Fitting a nanobody to a HotDog ACOT-type protein

The surface covered by this nanobody was made of a patch of β-strands, the loop at the start of the chain, a loop between strands, and a helix near the C-terminus with the loop leading into it. It belonged to the target, a HotDog ACOT-type domain-containing protein from Eubacteriales. All structures here were computed, and every change in binding was a prediction rather than a measurement.

Target sequence: MKTYRSTHLIKPEDLNHHQNLYAGRGIEWMVEAAFVAAALTHGDSSGLLYRNTHQFSFNKSVEPGEIVSYYSTVVRAGRTSLTVRAALIAEQSGELRAEGYVTFVTVKSHTHELVAHGLELDEAVSQEEQAWRDKAERFFTG

Starting nanobody: QVQLVESGGGLVQVGGSLRLSCVVSGSVTRLEFIGWYRQAPGKRREMVADILNDDSIIYAGSVKGRFTISRDNAKKTSYLQMNNVKPEDTGVYYCRLIVAALYWGQGTQVTVSS

Computed backbone of the complex, before any changes:
Amino acid sequence: MKTYRSTHLIKPEDLNHHQNLYAGRGIEWMVEAAFVAAALTHGDSSGLLYRNTHQFSFNKSVEPGEIVSYYSTVVRAGRTSLTVRAALIAEQSGELRAEGYVTFVTVKSHTHELVAHGLELDEAVSQEEQAWRDKAERFFTG
Amino acid sequence: QVQLVESGGGLVQVGGSLRLSCVVSGSVTRLEFIGWYRQAPGKRREMVADILNDDSIIYAGSVKGRFTISRDNAKKTSYLQMNNVKPEDTGVYYCRLIVAALYWGQGTQVTVSS
Repeated sequence: MKTYRSTHLIKPEDLNHHQNLYAGRGIEWMVEAAFVAAALTHGDSSGLLYRNTHQFSFNKSVEPGEIVSYYSTVVRAGRTSLTVRAALIAEQSGELRAEGYVTFVTVKSHTHELVAHGLELDEAVSQEEQAWRDKAERFFTG
Repeated sequence: QVQLVESGGGLVQVGGSLRLSCVVSGSVTRLEFIGWYRQAPGKRREMVADILNDDSIIYAGSVKGRFTISRDNAKKTSYLQMNNVKPEDTGVYYCRLIVAALYWGQGTQVTVSS
């Protein structure tokens, strides 16, 4: 699956009381990045609705002046759903800061009734990608 | 499994040139986001050059005009051409790949001596 990149500069308005990126802003940017990945993979942004954020892990703080990007890839295709893994990477160091999984449902644009998207995942390029696909499956089997 | 192997490091004189290679093995069909990072002793790892999946290129200000990054998807290889090297270019050079997952090479040492 193709990986999509969304880049942000950390500004004072993005900070919490500890002078680090506000976690709510980090989640907001994740959902937006994940939507872009799902929409571009599906080919129709008007046919997608947000459903769930399954997990979000903020592993390391993000400081003012850092440039960060979400790298987002579809890792699960249910019949009427797409799940995206998004990883926040600090561009100056190349280090992982956060990651999460977001699910969108495919719908008819006017009625919002669920509709099958007909997408199938390609082969995973690594054992690491396969592990993320397996993790995304577990959100739906439990 | 995906592996990244850097080569071409070593000793180079100030003002000299060196070419680094990163060979990617495994079931990767394209090098979507491939870049070079370096770590000098006592410093944090920093970006040197990065190629995006739209073929746009980003260089660190300290290497712009001296270093050139390239990508050969057919050979699954990235190159870093280092020209007019300076003592501050000394460090371990890592390649990094993003194609769904984040992958790092083990690094190759570059030492610039006068």

Residues are numbered sequentially along each chain, without an antibody numbering scheme. In the starting model, the binder's CDR1 reached the target's Thr3, Arg5, Tyr71 and Val125, and CDR2 lay near Thr3, Arg5 and Glu91. CDR3 ran from the strands to the helix, while the framework met target residues 92 to 94 and Ser126. Each round mutated the template, the best design so far, and was judged against it.

The first round changed alanine 100 to isoleucine in CDR3, and the variant came out behind in the prediction. Ala100 had hydrogen-bonded through its backbone to the target's Thr3 and packed against Thr73 and Glu129. With isoleucine, the binder could not be placed confidently. A branched side chain may have been awkward in this version of the loop, but no reliable contacts were available to show it.

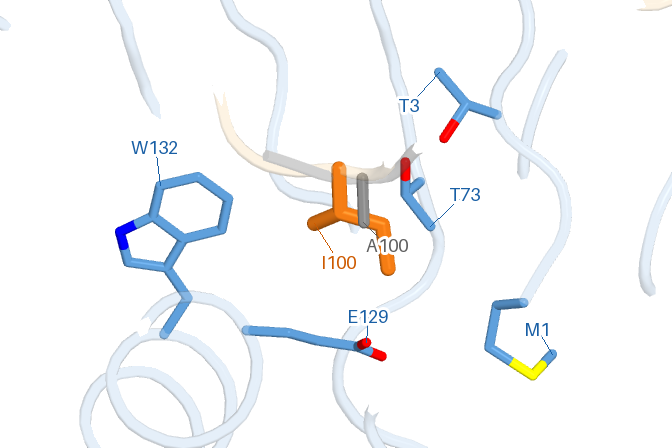
Alanine 100 to isoleucine near the target's Thr3, Thr73, Glu129 and Trp132, with the old side chain gray, the new one orange and target residues blue. Each close-up shows one of several predicted models, with close polar atoms joined by dashes; some don't hold up in repeat predictions, and the text doesn't count them.

Round two, valine 28 to isoleucine in CDR1, finished about level with the template. Valine had only brushed the target's Val125, whereas isoleucine packed against it and formed a backbone-to-backbone hydrogen bond. The closer contact brought no clear predicted benefit, and the template was kept.

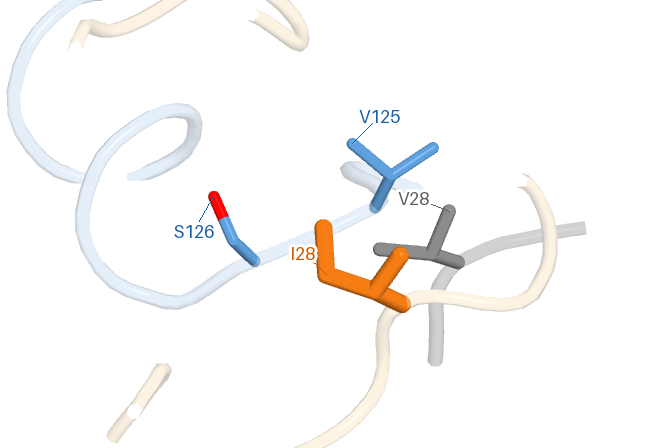
Valine 28 to isoleucine beside the target's Val125 and Ser126.

Round three combined serine 27 to valine, asparagine 53 to serine and alanine 100 to lysine, and it came out behind. The original residues, one in each CDR, had all made hydrogen bonds: Ser27 to the backbone of the target's Val125, and Asn53 and Ala100 to its Thr3. The variant had no dependable binding pose. Valine lacks serine's hydroxyl and lysine is far longer than alanine, but the loss could not be assigned to any one mutation.

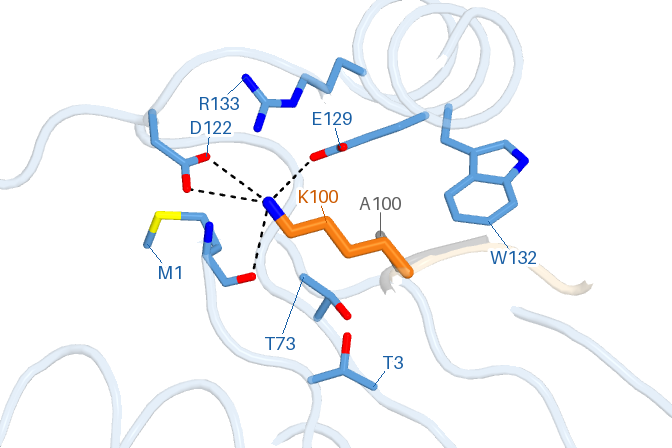
Alanine 100 to lysine, with the target's Thr3, Thr73, Asp122, Glu129, Trp132 and Arg133.

In round four, aspartate 50 to asparagine in CDR2 left the prediction essentially unchanged. Asp50 had sat close to the target's Glu91, pairing negative charge with negative charge. Asparagine, similar in shape but neutral, removed that pairing and made no consistent contact of its own. The mutation was not adopted in this round.

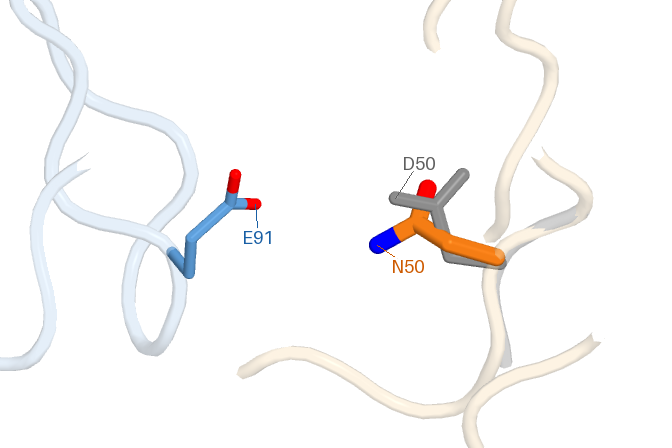
Aspartate 50 to asparagine, shown with the target's Glu91.

Alanine 101 to isoleucine, tried in round five, came out behind the template. The methyl group of this CDR3 alanine had rested on Glu128 and Trp132 of the target's helix, and after the mutation the binder's position became uncertain. One reasonable inference was that the helix left little room for a larger group.

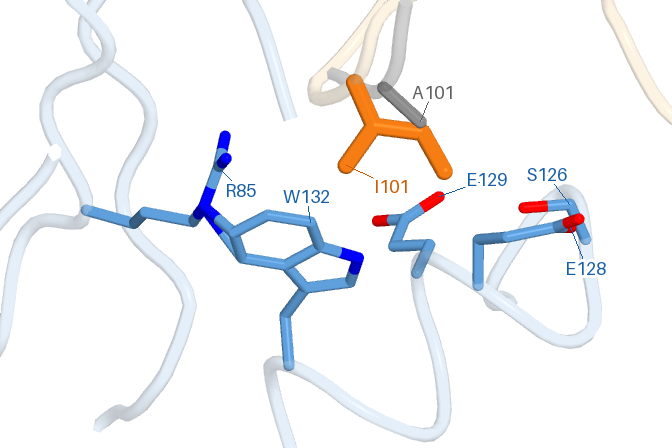
Alanine 101 to isoleucine near the target's Arg85, Glu128, Glu129 and Trp132.

Round six changed serine 27 to threonine and came out roughly even. Threonine retains a hydroxyl, and the hydrogen bond to the backbone of the target's Val125 survived. The extra methyl group seemed tolerated without adding anything, so serine stayed.

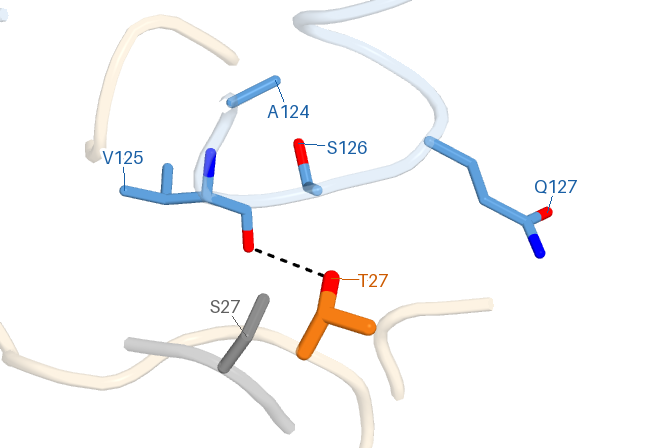
Serine 27 to threonine alongside target residues Ala124 to Gln127.

Round seven brought together valine 28 to isoleucine, leucine 52 to phenylalanine and valine 99 to histidine, and the combination came out ahead in the prediction. Ile28 in CDR1 and His99 in CDR3 both packed on the target's Val125, which the valines had only grazed. In CDR2, Phe52 lay against the target's Arg5 as leucine had, now offering an aromatic face, a common partner for arginine's flat, charged end. The binder's unchanged Ile98 also gained contact with the target's Ile89. Since Ile28 alone had made little difference, the gain probably involved the other mutations, whose shares could not be separated. All three entered the template.

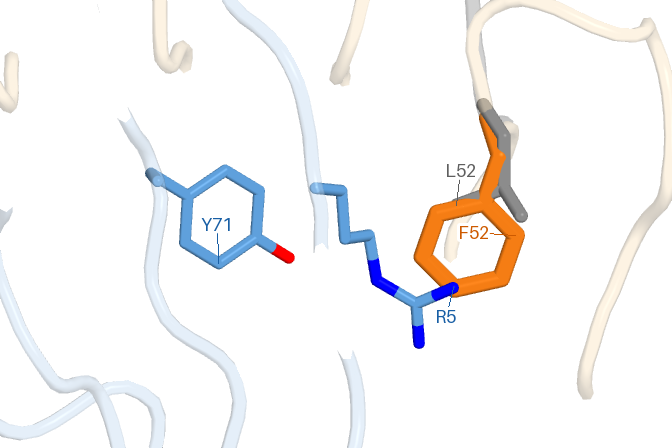
Leucine 52 to phenylalanine, with the target's Arg5 and Tyr71.

Round eight tried aspartate 50 to asparagine on this new template, and it came out ahead. The like-charge pairing with the target's Glu91 gave way to a faint contact. In the binder's framework, Tyr37 gained a hydrogen bond to the backbone of Glu91, while Val2 lost its packing on the target's Ser126. Removing the charge may have let the framework settle against the Glu91 loop. Charge relief could not be the whole explanation, however, because the same mutation had been neutral in round four; its value apparently depended on the surrounding residues. Asn50 was carried forward.

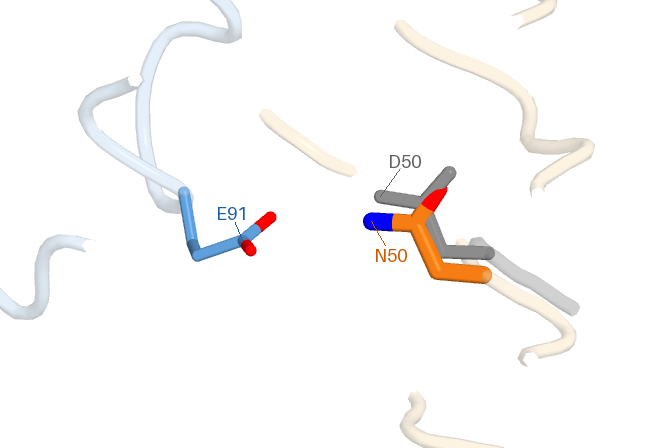
Aspartate 50 to asparagine next to the target's Glu91.

In round nine, serine 27 to asparagine, asparagine 53 to glycine and isoleucine 98 to phenylalanine together came out behind. Positions 27 and 53 were by now only lightly engaged; Asn27 remained so, and Gly53 had no lasting contact. In CDR3, Ile98 had packed on the target's Tyr71, and the larger Phe98 reached Thr3, Ala87 and Ile89 as well. Meanwhile, the binder's Ala100 lost its backbone hydrogen bond to Thr3. The ring may have displaced CDR3, although the accompanying mutations left the cause open. The broader contact did not yield a better design.

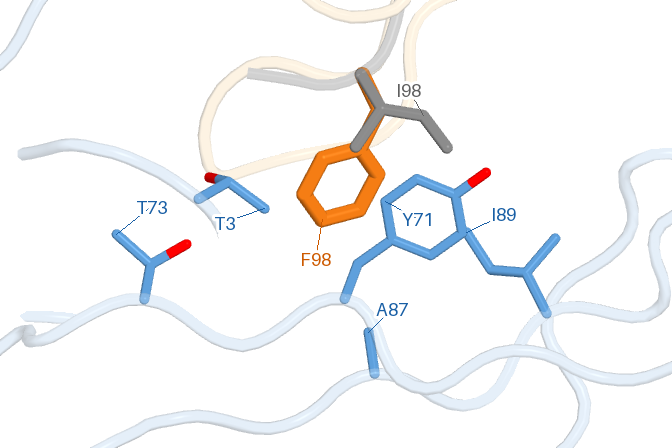
Isoleucine 98 to phenylalanine among the target's Thr3, Tyr71, Thr73, Ala87 and Ile89.

Round ten returned to alanine 100 to isoleucine, which this time came out about level. Isoleucine kept the packing on the target's Thr73 and Glu129 and extended it to Trp132, while its backbone hydrogen-bonded to Arg85 in place of Thr3. The binder's neighboring Ala101 lost contact with the target's Glu128. Unlike the starting design, this template accommodated the larger residue, apparently by trading contacts. Alanine was retained.

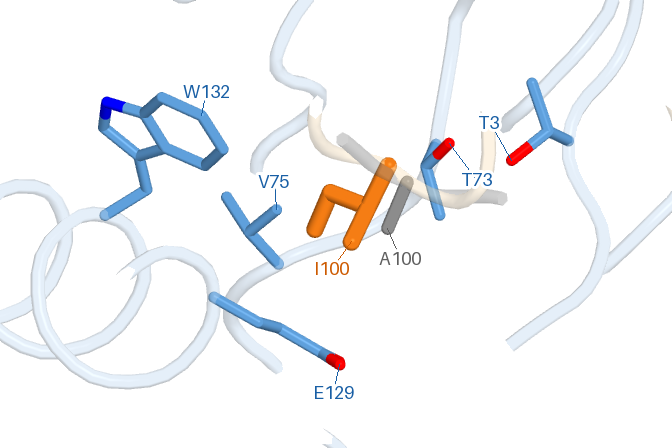
Alanine 100 to isoleucine, with the target's Thr3, Thr73, Val75, Glu129 and Trp132.

With leucine 102 to methionine in CDR3, round eleven came out ahead in the prediction. Both side chains packed on Ile89 in a strand of the target, so the contacts alone did not explain the gain. Methionine is unbranched and flexible and may have fitted this hydrophobic spot more comfortably. Met102 joined the template.

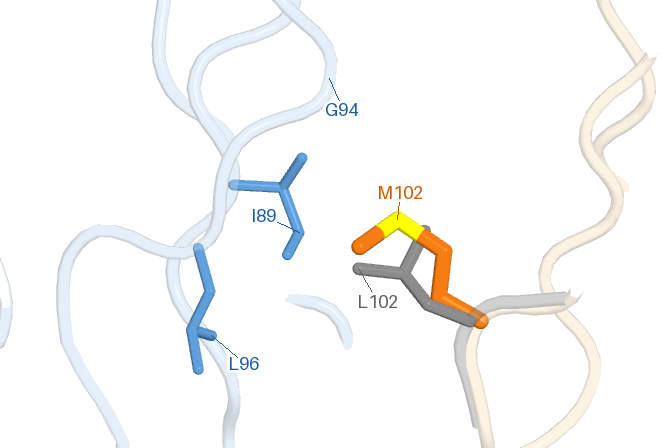
Leucine 102 to methionine near the target's Ile89, Gly94 and Leu96.

Round twelve changed arginine 96 to leucine, at the base of CDR3, and came out far behind. Arg96 had lightly touched the target's Tyr71, Ile89, Glu91 and Gly94, and leucine kept only the touch on Gly94. Such weak contacts hardly accounted for so large a predicted loss. The arginine's positive charge may have complemented Glu91, or its long side chain may have supported the binder's own loop. It remained in place.

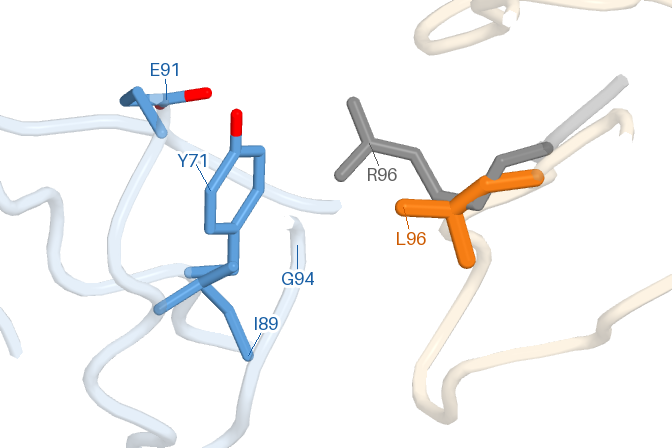
Arginine 96 to leucine, with the target's Tyr71, Ile89, Glu91 and Gly94.

Round thirteen restored a starting residue, isoleucine 28 to valine, and the prediction scarcely moved. In this setting valine also packed on the target's Val125. As in round two, the extra carbon of isoleucine appeared to matter little, and the template kept Ile28.

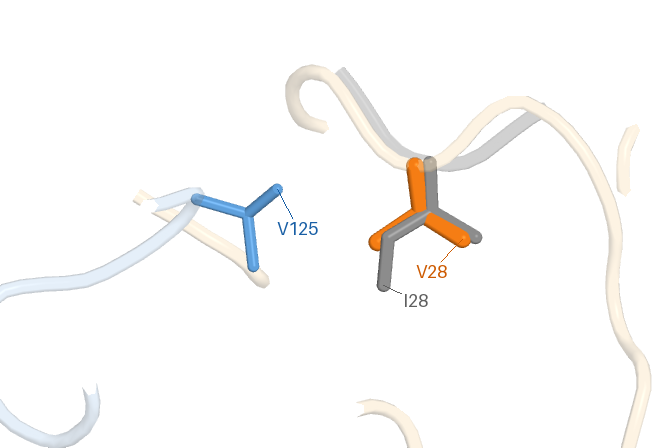
Isoleucine 28 to valine beside the target's Val125.

Isoleucine 98 to phenylalanine, alanine 100 to valine and alanine 101 to glycine made up round fourteen, which came out far behind. These CDR3 residues had linked the target's Tyr71, Thr3, Thr73 and Glu129 with its Trp132, and the variant could not be positioned with confidence. Adding bulk at two sites while removing a methyl group at another may have reshaped the loop. Phe98 had now appeared in two losing designs, but never by itself.

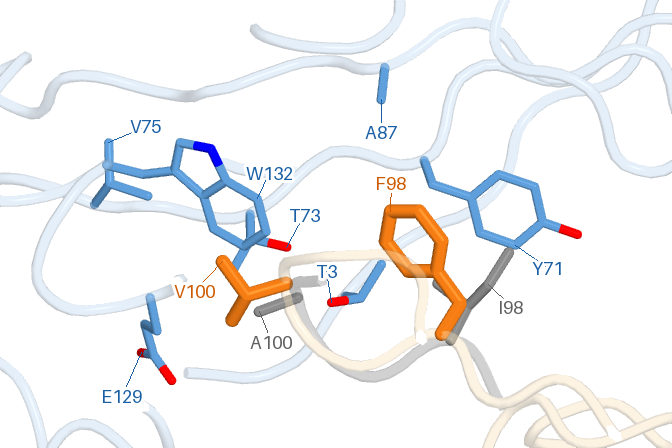
Alanine 100 to valine and isoleucine 98 to phenylalanine, with target residues including Thr3, Tyr71, Thr73, Glu129 and Trp132.

In round fifteen, phenylalanine 52 to threonine came out behind the template. Threonine still packed on the target's Arg5, and the binder's Asn53 regained a hydrogen bond to the backbone of Thr3, so no lost contact explained the result. A small polar side chain presumably covered the arginine less well than a ring did. Phe52 was kept, although this comparison did not establish how much it had added over the original leucine.

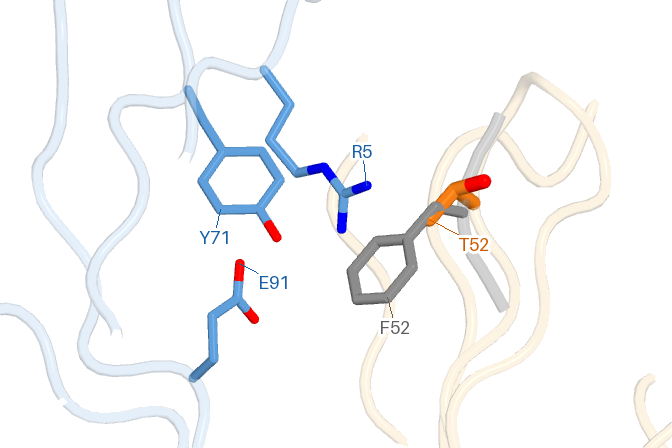
Phenylalanine 52 to threonine near the target's Arg5, Tyr71 and Glu91.

Round sixteen, isoleucine 58 to leucine in CDR2, came out neither ahead nor behind. Isoleucine had made no persistent contact, and leucine only skimmed the target's Ile67 and Glu91. The position seemed too peripheral for this exchange to matter, and the template stood.

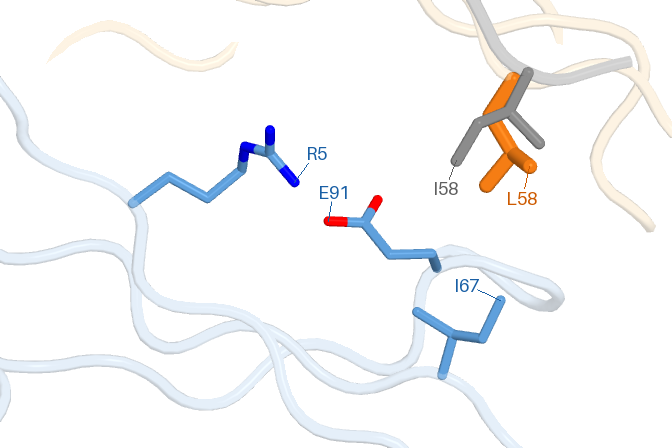
Isoleucine 58 to leucine, with the target's Arg5, Ile67 and Glu91.

The best design was therefore the template from round eleven, carrying Ile28, Asn50, Phe52, His99 and Met102. It came out far ahead of the starting nanobody in the prediction, with moderate confidence in the modelled interface.

Final nanobody: QVQLVESGGGLVQVGGSLRLSCVVSGSITRLEFIGWYRQAPGKRREMVANIFNDDSIIYAGSVKGRFTISRDNAKKTSYLQMNNVKPEDTGVYYCRLIHAAMYWGQGTQVTVSS

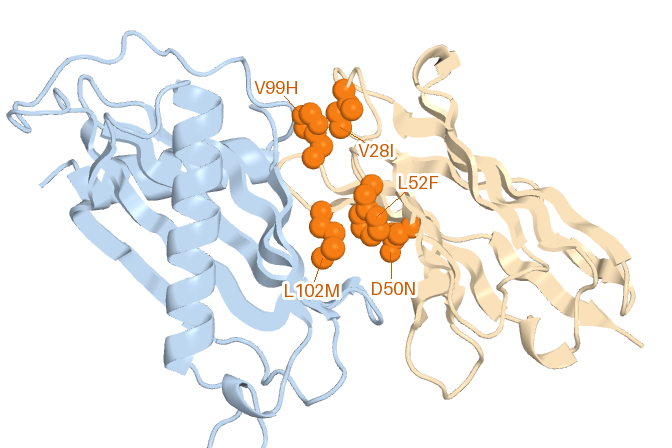
The final complex, with the target pale blue, the binder pale orange and the side chains that differ from the start as orange spheres.

For this target, the predictions favored aromatic and hydrophobic side chains over the strands: the binder's Phe33 and Phe52 on Arg5, Phe33 and Ile98 on Tyr71, and Met102 on Ile89. The target's Val125 was covered by His99 and by either isoleucine or valine at binder position 28, with Tyr103 hydrogen-bonded to the adjacent target residue Ser126. The framework's Tyr37, Arg45, Met47 and Trp104, never varied, held target residues 91 to 94 through packing and hydrogen bonds to their backbone.

Near the target's Glu91, the predictions favored keeping the binder's Arg96 and, in the improved template, a neutral amide at position 50. Against the target's helix they favored alanine at binder position 101, while at 100 nothing tried surpassed alanine. The changes to avoid were leucine at 96, threonine at 52, a bulky branched residue at 101 and, less certainly, phenylalanine at 98.